# Nanobody variants against ribosomal protein bS16

Target, small ribosomal subunit protein bS16 from unclassified Elusimicrobiota: MAVVIRLQRTGKPHQPYYRVVAIEKARAASGRPVEVLGTYNPREETAGKKIVLNGDRYEHWIKVGARPSDTVFALVKSYKRAAAAK

Starting binder, a nanobody of 123 residues: QLQLVETGGGLVKPGGSLRLSCVVSGFDIEYAILAWVRQAPGKELEWVSSISGEVDNIYYEDSVKGRFTISTDNAKNTLYLQMSSLKPEDTAVYYCARNYSIDSRNLKNFTHWGQGTQVTVSS

The predicted pose of the binder on its target:
Amino acid sequence: MAVVIRLQRTGKPHQPYYRVVAIEKARAASGRPVEVLGTYNPREETAGKKIVLNGDRYEHWIKVGARPSDTVFALVKSYKRAAAAK
Amino acid sequence: QLQLVETGGGLVKPGGSLRLSCVVSGFDIEYAILAWVRQAPGKELEWVSSISGEVDNIYYEDSVKGRFTISTDNAKNTLYLQMSSLKPEDTAVYYCARNYSIDSRNLKNFTHWGQGTQVTVSS
């Protein structure tokens, strides 16, 4: 069973909003996730607030072999950089 | 093994159009951040456009906005660059590349590159 960490679109038409989810790779993009890890709002003007993430659960999934999408990986890197600057 | 292969380059007159293709193997472009980067003769590498198919994040360098369109076909695992209203200044080798950074413009964050395809815009 291969788990990926990806964005799952929610929100209204023309107002994209995403959940960050751990989900089985074989499921459709809109399938039931194994776990919801956070949110991503691309419309958020404050860069450090675009992503809200449960870091411990994210790192757990990484440790057990889940693969993040490039977008999730990039967002988490930016989130960690913003957190370290505080 | 990760591989990116560009095709579709060639010679075209100013005002003409070309479509570049980048066939990807070894990873699913649905989950990837991909970009087109070009190098004009004697010049440094220049980022052109980026796409994350996962979230509809599409960015263009200012000089190509309105003329170039980046897109993907997930079923064919292929990235495209539709170029129109081509100018002699667009003459370059065009590369597709994979990026692990939200800031697709910083070339240091590009991890995998194709071999490139030549585009020449000349009378």
């Amino acid at each position: 069973m291969a788990v990926v960490i990806r964005l799952q679109r929610t929100g209204k038409p023309h107002q994209p909003y995403y959940r960050v989810v751990a989900i089985e790779k074989a499921r459709a993009a809109s399938g039931r996730p194994v776990e919801v890890l956070g949110t991503y709002n691309p419309r958020e003007e404050t860069a450090g607030k675009k992503i809200v993430l449960n870091g411990d659960r994210y790192e757990h999934w990484i440790k057990v072999g889940a693969r993040p999408s490039d977008t999730v990986f990039a967002l988490v890197k930016s989130y960690k950089r913003a957190a370290a600057a505080k | 093994q990760l591989q990116l292969v560009e095709t579709g380059g060639g010679l075209v007159k100013p005002g003409g159009s070309l479509r570049l293709s980048c066939v990807v193997s070894g990873f699913d472009i649905e989950y990837a951040i991909l970009a087109w980067v070009r190098q004009a003769p004697g010049k440094e590498l220049e980022w052109v456009s980026s796409i994350s198919g996962e979230v509809d994040n599409i960015y263009y360098e200012d000089s190509v906005k309105g003329r170039f369109t980046i897109s993907t076909d997930n079923a064919k695992n292929t990235l495209y660059l539709q170029m129109s209203s081509l100018k002699p200044e667009d003459t370059a080798v065009y590369y597709c590349a994979r990026n692990y950074s939200i800031d697709s413009r910083n070339l240091k964050n590009f991890t995998h590159w194709g071999q490139g395809t030549q585009v020449t815009v000349s009378s």

The site spans the target's strand residues Arg6, Leu7 and Tyr18, loop residue Ser69, and a helix carrying Asp70, Thr71, Phe73 and Leu75. The binder's CDR1 loop meets Arg6 and Asp70, while CDR2 reaches from Leu7 and Tyr18 to Thr71. CDR3 lies against the helix, where binder Arg98 forms a salt bridge with target Asp70.

No measurements stand behind these comparisons; the structures and outcomes are all computed predictions. Numbering is sequential along each chain and follows no antibody scheme. Every swap is made in the binder, on the running best, which at first is the starting design.

## 1. p.Tyr31Phe/p.Arg105Pro

Which binds more strongly, p.Tyr31Phe/p.Arg105Pro or the running best?

Neither; they are predicted to be about equivalent, so the starting design stays. In CDR1, Phe31 loses tyrosine's hydrogen bond to target Arg6. It still rests against target Arg6 and Ser69, keeps the backbone hydrogen bond with Asp70 and adds contact with Lys25. CDR3 position 105 has no lasting contact either way. The hydroxyl seems dispensable, though the paired swaps could offset each other.

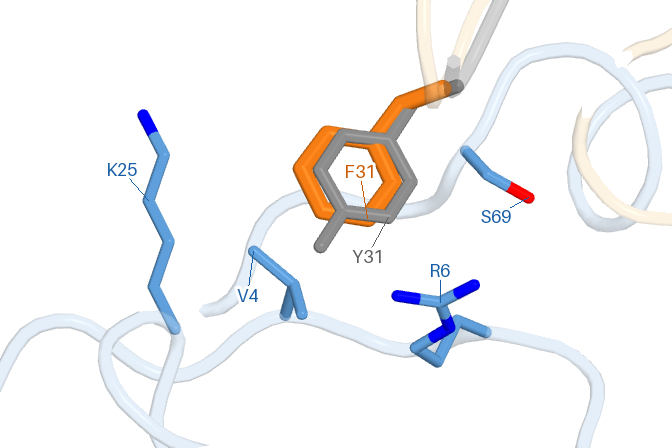
The p.Tyr31Phe swap, old side chain gray and new orange, with target Arg6, Lys25 and Ser69 in blue. Only one of the repeated predictions is pictured each time, with dashes for its possible hydrogen bonds; a bond that most other predictions lack is treated as absent in the text.

## 2. p.Val55Asn

Is p.Val55Asn a weaker or stronger partner for the target?

Apparently neither: predicted binding is about the same, and valine stays. In CDR2, Asn55 lies against target Leu7 and Tyr18 just as Val55 does. The two side chains are similar in size, suggesting that this spot tolerates some polarity in a compact residue.

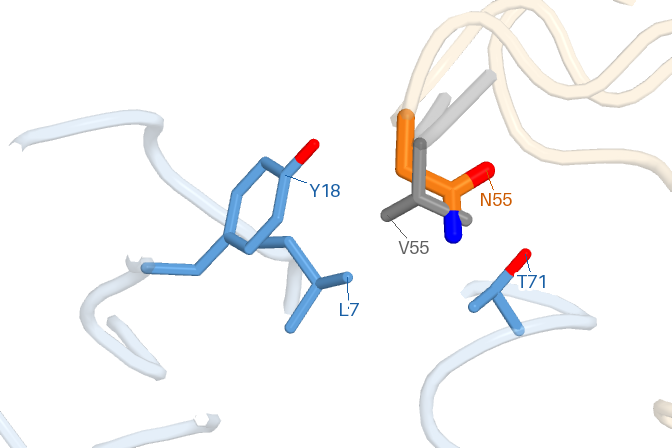
The p.Val55Asn swap beside target Leu7, Tyr18 and Thr71.

## 3. p.Glu54Ser/p.Tyr100Leu

Does p.Glu54Ser/p.Tyr100Leu improve complementarity at the interface?

No, predicted binding worsens, and both swaps are dropped. Glu54 in CDR2 sits against target Leu7 and hydrogen-bonds to its backbone and to Ser69. Tyr100 in CDR3 covers target Asp70 and Phe73. The variant cannot be placed reliably on the target. Serine may be too short to replace glutamate's bonds, but either swap could be responsible.

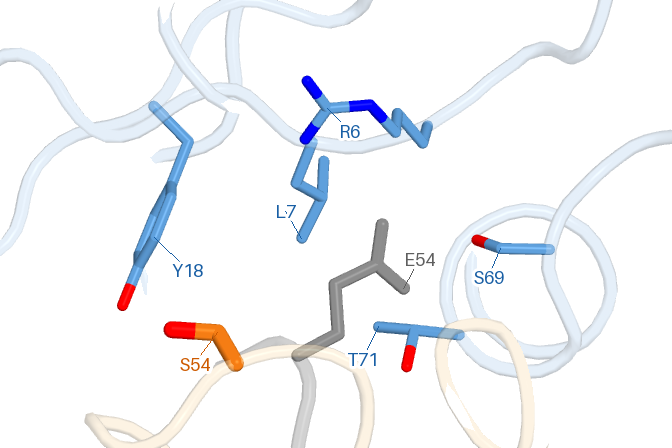
The p.Glu54Ser swap near target Leu7, Ser69 and Thr71.

## 4. p.Ala32Tyr

Should p.Ala32Tyr go into the affinity-maturation round?

No; it is predicted to undermine binding. Ala32 in CDR1 only grazes target Asp70, and the tyrosine variant yields no dependable bound structure. Both neighbouring binder residues hydrogen-bond to Asp70 through their backbone, so a bulky ring between them may distort that stretch.

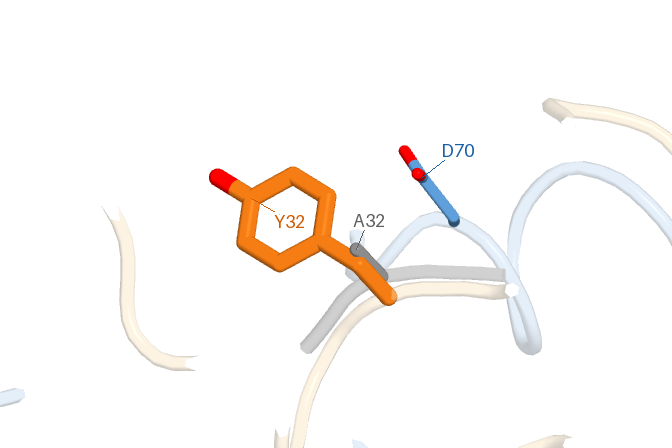
The p.Ala32Tyr swap beside target Asp70.

## 5. p.Asn99Tyr/p.Tyr100Asp

Does p.Asn99Tyr/p.Tyr100Asp compromise recognition of the target?

Yes, modelled recognition suffers badly, and the pair is discarded. In the running best's CDR3, Asn99 brushes target Asp70, while Tyr100 lies on Asp70 and Phe73. The variant's contacts are uncertain. Trading a ring for a negative charge beside Asp70 plausibly costs packing and adds repulsion, although Tyr99 may contribute too.

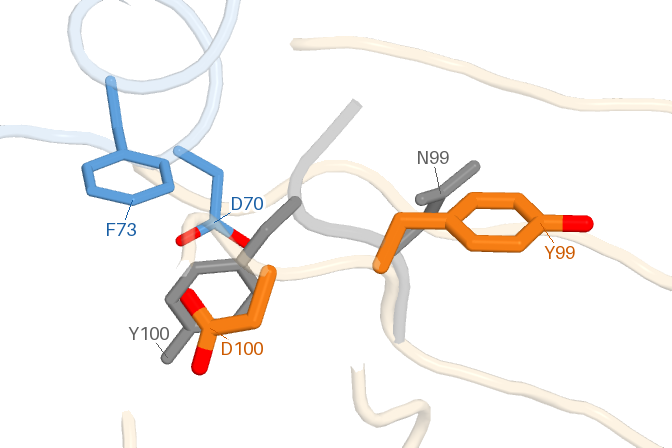
The p.Asn99Tyr/p.Tyr100Asp variant laid onto the earlier design's pose, with target Asp70 and Phe73.

## 6. p.Tyr100Met

Rank p.Tyr100Met against the running best: which binds more strongly?

The variant is predicted to be stronger and becomes the running best. Met100 touches the same target residues as tyrosine, Asp70 and Phe73, so the contacts alone do not explain the gain. A flexible, nonpolar side chain may settle against the Phe73 ring more comfortably.

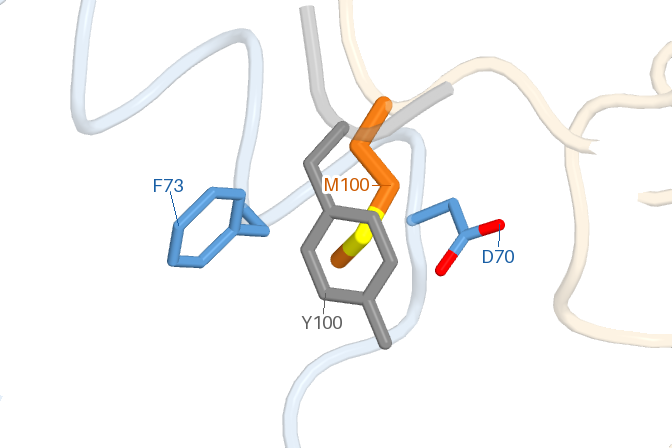
The p.Tyr100Met swap with target Asp70 and Phe73.

## 7. p.Asn57Glu

Does p.Asn57Glu make a weaker or stronger partner?

A much stronger one, by prediction, so Glu57 joins Met100 in the running best. Asn57 in CDR2 has no persistent contact, whereas the longer glutamate just reaches target Tyr40 and Pro42.

The interface also shifts relative to variant 6. Binder Ile33 and Val55 gain contact with target Thr71, and binder Tyr31 gains a hydrogen bond to target Arg6 while leaving Val4. The salt bridges from binder Asp28 and Glu30 to target Lys25 and Arg6 disappear. Glutamate's light touch hardly explains so large a gain; a reseating of the binder may contribute.

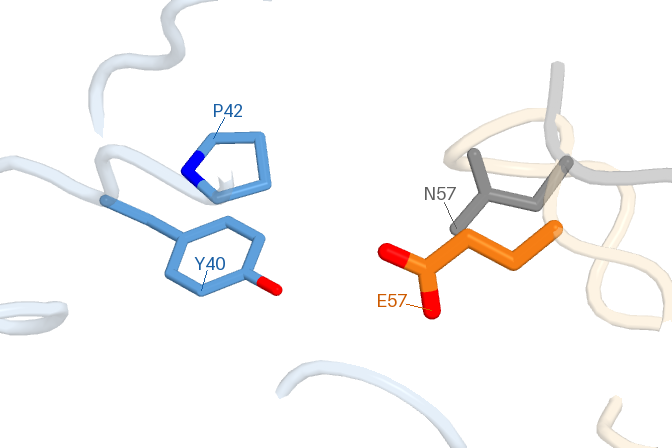
The p.Asn57Glu swap with target Tyr40 and Pro42.

## 8. p.Tyr31Trp

Does p.Tyr31Trp improve the fit to the target?

No, computed binding is essentially unchanged, and tyrosine stays. Trp31 keeps the contact with target Arg6 and the backbone bond with Asp70, but loses the Arg6 hydrogen bond and the Ser69 contact. Together with variant 1, this suggests that different aromatic rings serve about equally well against the arginine.

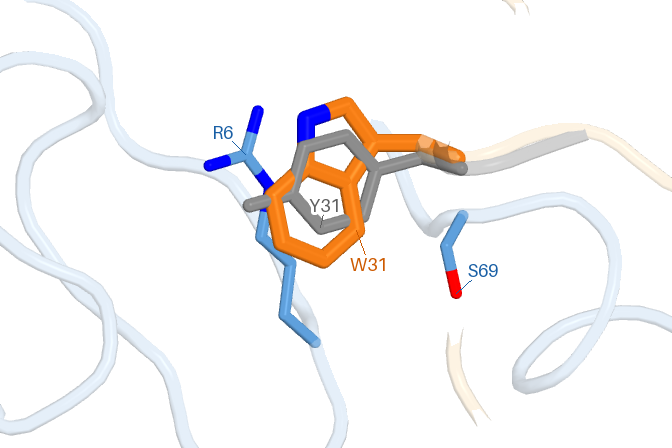
The p.Tyr31Trp swap beside target Arg6 and Ser69.

## 9. p.Ile33Tyr

Does p.Ile33Tyr belong in the affinity-maturation round?

No; it is expected to weaken binding severely. Ile33 in CDR1 nestles against target Asp70 and Thr71, and its backbone hydrogen-bonds to Asp70. With tyrosine, no trustworthy bound arrangement emerges. A long, rigid ring probably needs more room than the helix leaves.

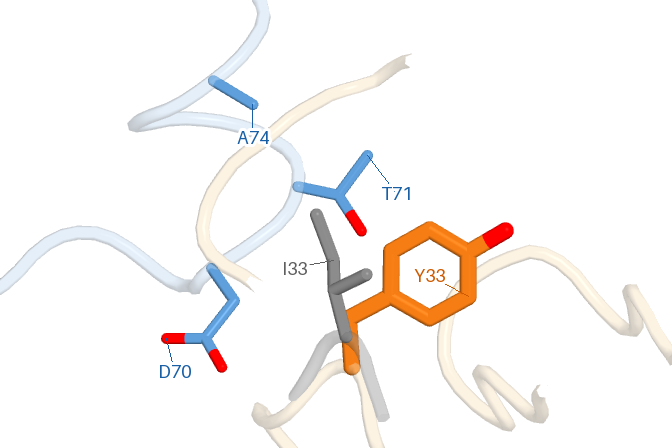
The p.Ile33Tyr swap with target Asp70, Thr71 and Ala74.

## 10. p.Ile33Tyr/p.Asn99His

Is recognition compromised by p.Ile33Tyr/p.Asn99His?

Yes, predicted recognition is far poorer, and neither swap is kept. Binder Ile33 lies on target Asp70 and Thr71, and binder Asn99 skims Asp70, but their replacements cannot be located with confidence. Tyr33 alone already causes a large drop. His99 evidently fails to rescue it, and its own effect remains unknown.

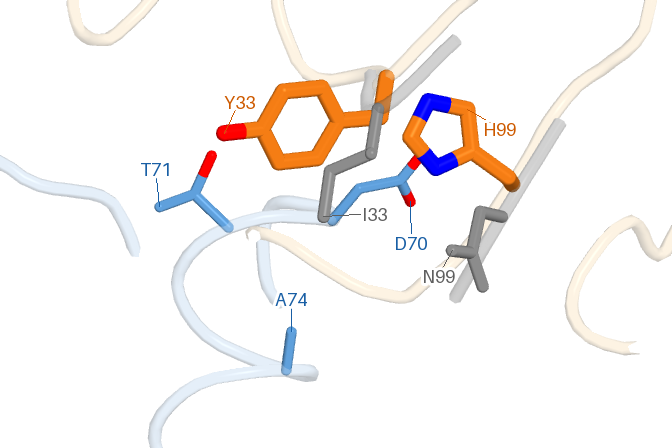
The p.Ile33Tyr/p.Asn99His swaps near target Asp70, Thr71 and Ala74.

## 11. p.Glu54His

Which holds the target more strongly, p.Glu54His or the running best?

The running best does, by a wide predicted margin, and it stays. Binder Glu54 links the target's Leu7 backbone and Ser69 through hydrogen bonds; the histidine variant has no well-defined binding mode. A shorter, mostly neutral side chain probably cannot reproduce the reach and acceptor geometry of the carboxylate.

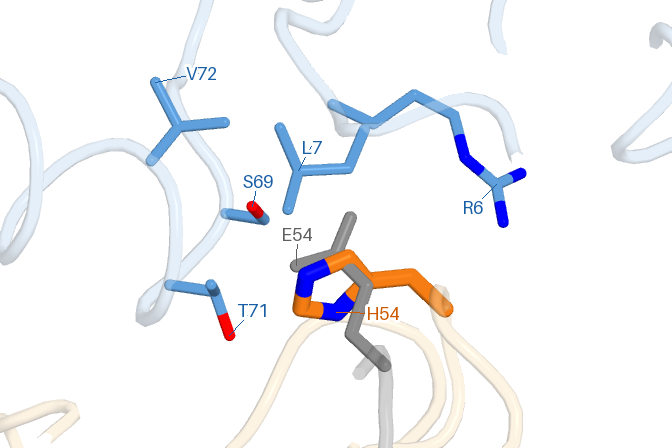
The p.Glu54His swap among target Arg6, Leu7, Ser69 and Thr71.

## 12. p.Glu54Leu

Is the p.Glu54Leu variant a weaker or stronger partner?

Far weaker, the prediction indicates, so glutamate remains. The new contacts are unresolved. Leucine could in principle pack against target Leu7, but its side chain cannot hydrogen-bond to that residue's backbone or to Ser69. The polar bonds therefore seem to be what matters at binder position 54.

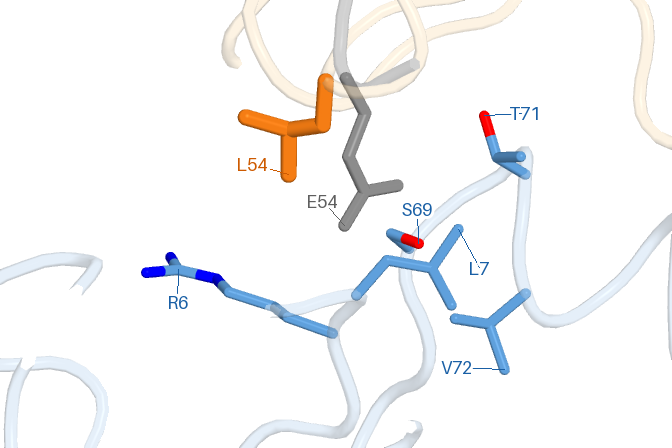
The p.Glu54Leu variant laid onto the earlier design's pose, with target Leu7, Ser69 and Thr71.

## 13. p.Gly53Pro/p.Asn99Val

Does p.Gly53Pro/p.Asn99Val improve complementarity with the target?

Yes, predicted binding improves, and both swaps enter the running best. CDR2 position 53 has no stable contact before or after, and Val99, like asparagine, only brushes target Asp70. Elsewhere, binder Glu54 gains a hydrogen bond to target Thr71 and binder Val55 regains contact with target Leu7, while binder Ile33 loses its backbone bond to Asp70.

The benefit looks indirect. Proline may stiffen CDR2, or valine may steady CDR3, but neither is tested alone.

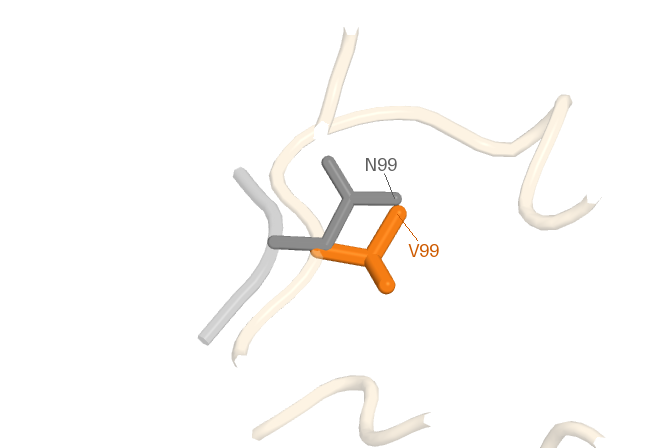
The p.Asn99Val swap, with no target residue close enough to be drawn.

## 14. p.Ile33Lys

Should p.Ile33Lys be taken into affinity maturation?

No; it lowers predicted binding. Lys33 still lies against target Asp70 and Thr71 and restores the backbone bond to Asp70, but shows no salt bridge with it. Meanwhile, binder Ser52 and Glu54 lose their hydrogen bonds to Thr71, and binder Val55 leaves target Leu7. Accommodating the long, charged chain seems to unsettle CDR2.

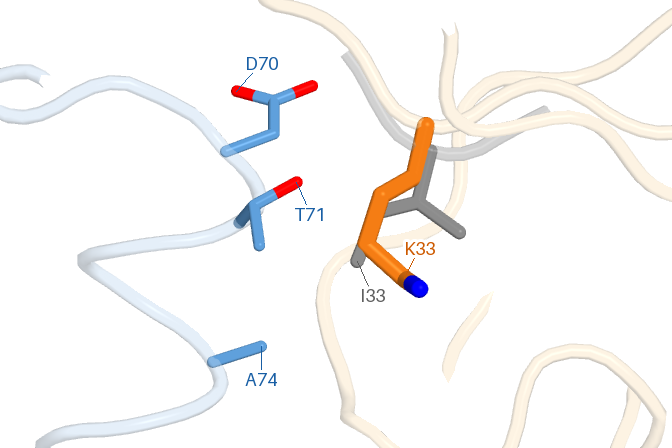
The p.Ile33Lys swap with target Asp70, Thr71 and Ala74.

## 15. p.Glu54Ser/p.Met100Glu

Does p.Glu54Ser/p.Met100Glu compromise recognition?

Yes, computed recognition falls sharply, and both swaps are rejected. In the running best, Glu54 hydrogen-bonds to target Leu7, Ser69 and Thr71, while Met100 contacts target Asp70 and Phe73 and makes a backbone hydrogen bond to Lys77. The variant finds no convincing placement. Serine probably breaks the polar network and Glu100 may repel Asp70, but their effects cannot be separated.

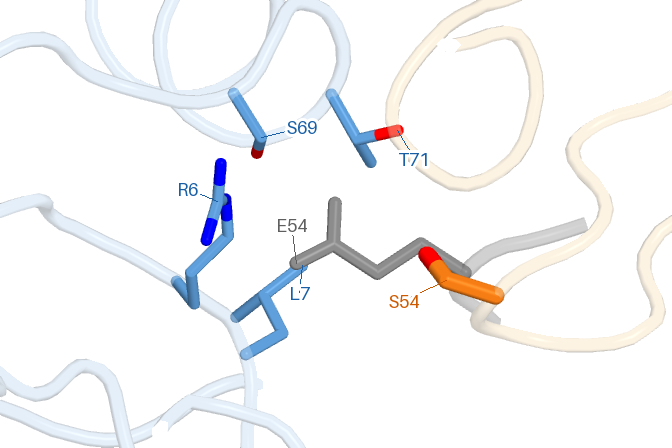
The p.Glu54Ser swap, with the variant laid onto the earlier design's pose, near target Leu7, Ser69 and Thr71.

## 16. p.Ile33Asn/p.Val55Tyr

How does p.Ile33Asn/p.Val55Tyr rank against the running best?

The running best is predicted to bind far more strongly and is retained. Asn33 keeps contact with target Asp70, adds a backbone bond to it, and trades packing against Thr71 for a hydrogen bond. Tyr55 still touches target Leu7, Tyr18 and Thr71, but lacks valine's Tyr40 contact and backbone bond to Tyr18.

Binder Ser52 and Glu54 lose their bonds to Thr71, and Glu54 shifts its packing from target Leu7 to Arg6. Renewed contacts from binder Asp28 and Tyr31 to target Lys25 and Val4 apparently cannot compensate. Either swap could be displacing CDR2.

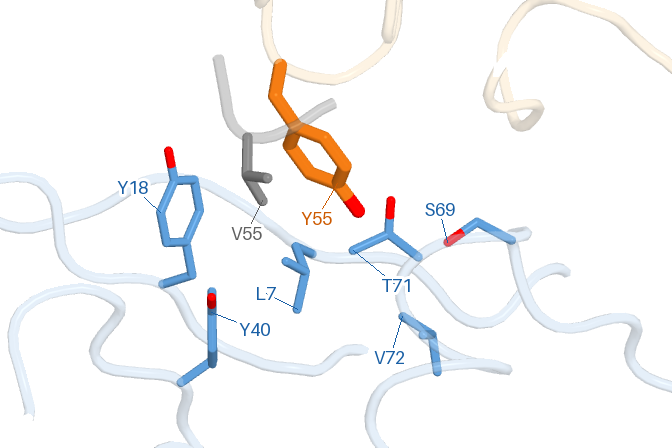
The p.Val55Tyr swap among target Leu7, Tyr18, Tyr40 and Thr71.

## 17. p.Ile102Tyr

Is p.Ile102Tyr a weaker or stronger partner for the target?

Weaker, as modelled, so isoleucine stays. Ile102 in CDR3 rests on target Ala74, Leu75 and Ser78. Tyrosine keeps the first two, exchanges Ser78 for Thr71 and hydrogen-bonds to target Tyr40; binder Ile33 also recovers its backbone bond to target Asp70. These contacts do not readily explain the decline, though an aliphatic side chain may suit the helix surface better.

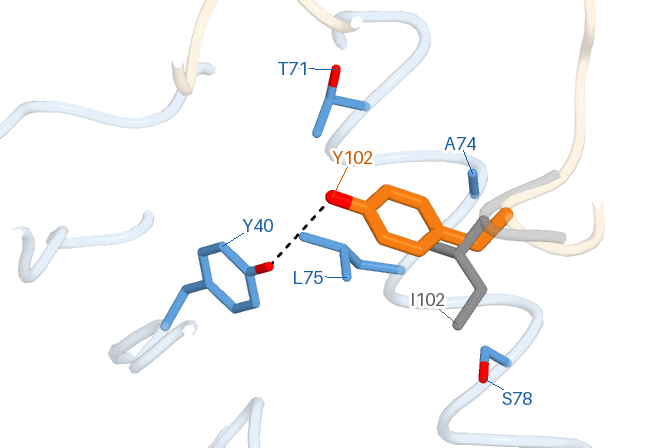
The p.Ile102Tyr swap with target Tyr40, Ala74, Leu75 and Ser78.

## 18. p.Ala32Tyr

Does p.Ala32Tyr improve complementarity in the present running best?

No, predicted binding worsens greatly, and alanine is kept. Binder Ala32 lightly touches target Asp70 and Thr71, and tyrosine again leaves the complex poorly defined. As in variant 4, a residue with little contact may matter because it is small.

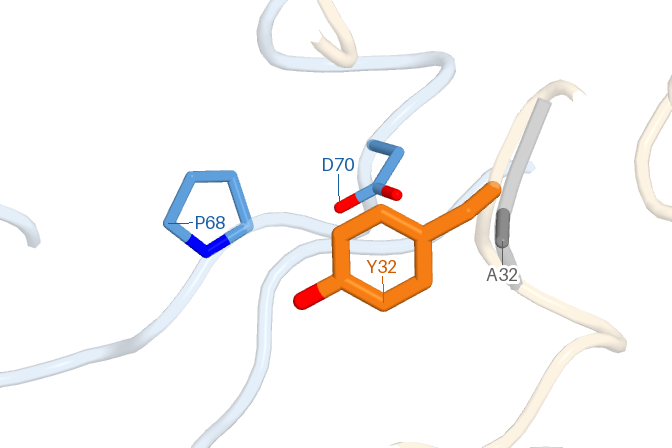
The p.Ala32Tyr variant laid onto the earlier design's pose, with target Pro68 and Asp70.

## 19. p.Ile33Tyr

With Pro53 and Val99 in the binder, should p.Ile33Tyr go into affinity maturation?

No; it is again predicted to undermine binding heavily. Ile33 fits against target Asp70 and Thr71, whereas the tyrosine variant has no reliable bound position. The agreement with variant 9 suggests that space here remains tight.

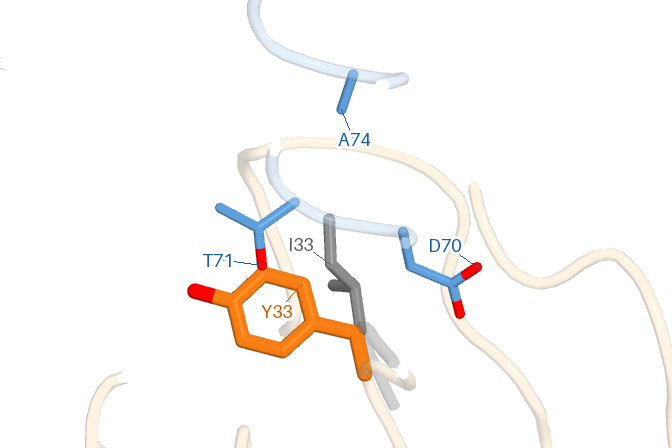
The p.Ile33Tyr swap beside target Asp70, Thr71 and Ala74.

## The resulting design

The overall best is variant 13, carrying p.Gly53Pro/p.Asn57Glu/p.Asn99Val/p.Tyr100Met. It is predicted to bind far better than the start, with a confidently modelled interface.

Final sequence: QLQLVETGGGLVKPGGSLRLSCVVSGFDIEYAILAWVRQAPGKELEWVSSISPEVDEIYYEDSVKGRFTISTDNAKNTLYLQMSSLKPEDTAVYYCARVMSIDSRNLKNFTHWGQGTQVTVSS

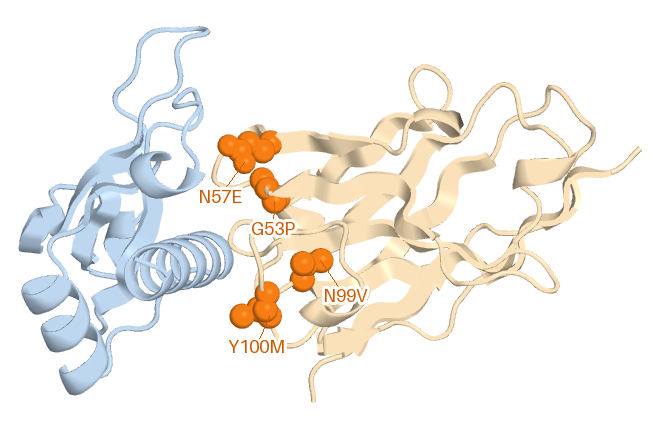
The final complex, target pale blue and binder pale orange, with side chains that differ from the start as orange spheres.

## What this target wants from a binder

The predictions favor a binder gathered around target Asp70 and Thr71. Asp70 takes a salt bridge from binder Arg98 and a backbone hydrogen bond from binder Tyr31, while Thr71 hydrogen-bonds with binder Ser52 and Glu54. Arg98 and Ser52 are never varied, so their importance is inferred from contacts alone.

In CDR1, the favored pattern is an aromatic ring at 31 against target Arg6, a small alanine at 32 and isoleucine at 33. In CDR2, it is glutamate at 54, reaching the target's Leu7 backbone and Ser69, and a compact residue at 55. Glutamate at 57 gives the largest predicted gain and hydrogen-bonds to target Tyr40 in the final model. In CDR3, nonpolar Met100 and Ile102 suit the target helix around Phe73 and Leu75. Binder Pro53 and Val99 are supported only as a pair.

The predictions disfavor tyrosine at binder positions 32, 33 and 102, lysine at 33, and histidine or leucine at 54. Acidic residues at 100 also look risky, though they appear only alongside other swaps. Across these variants, preserving the close fit around target Asp70 and Thr71 appears to count for more than adding a hydrogen bond.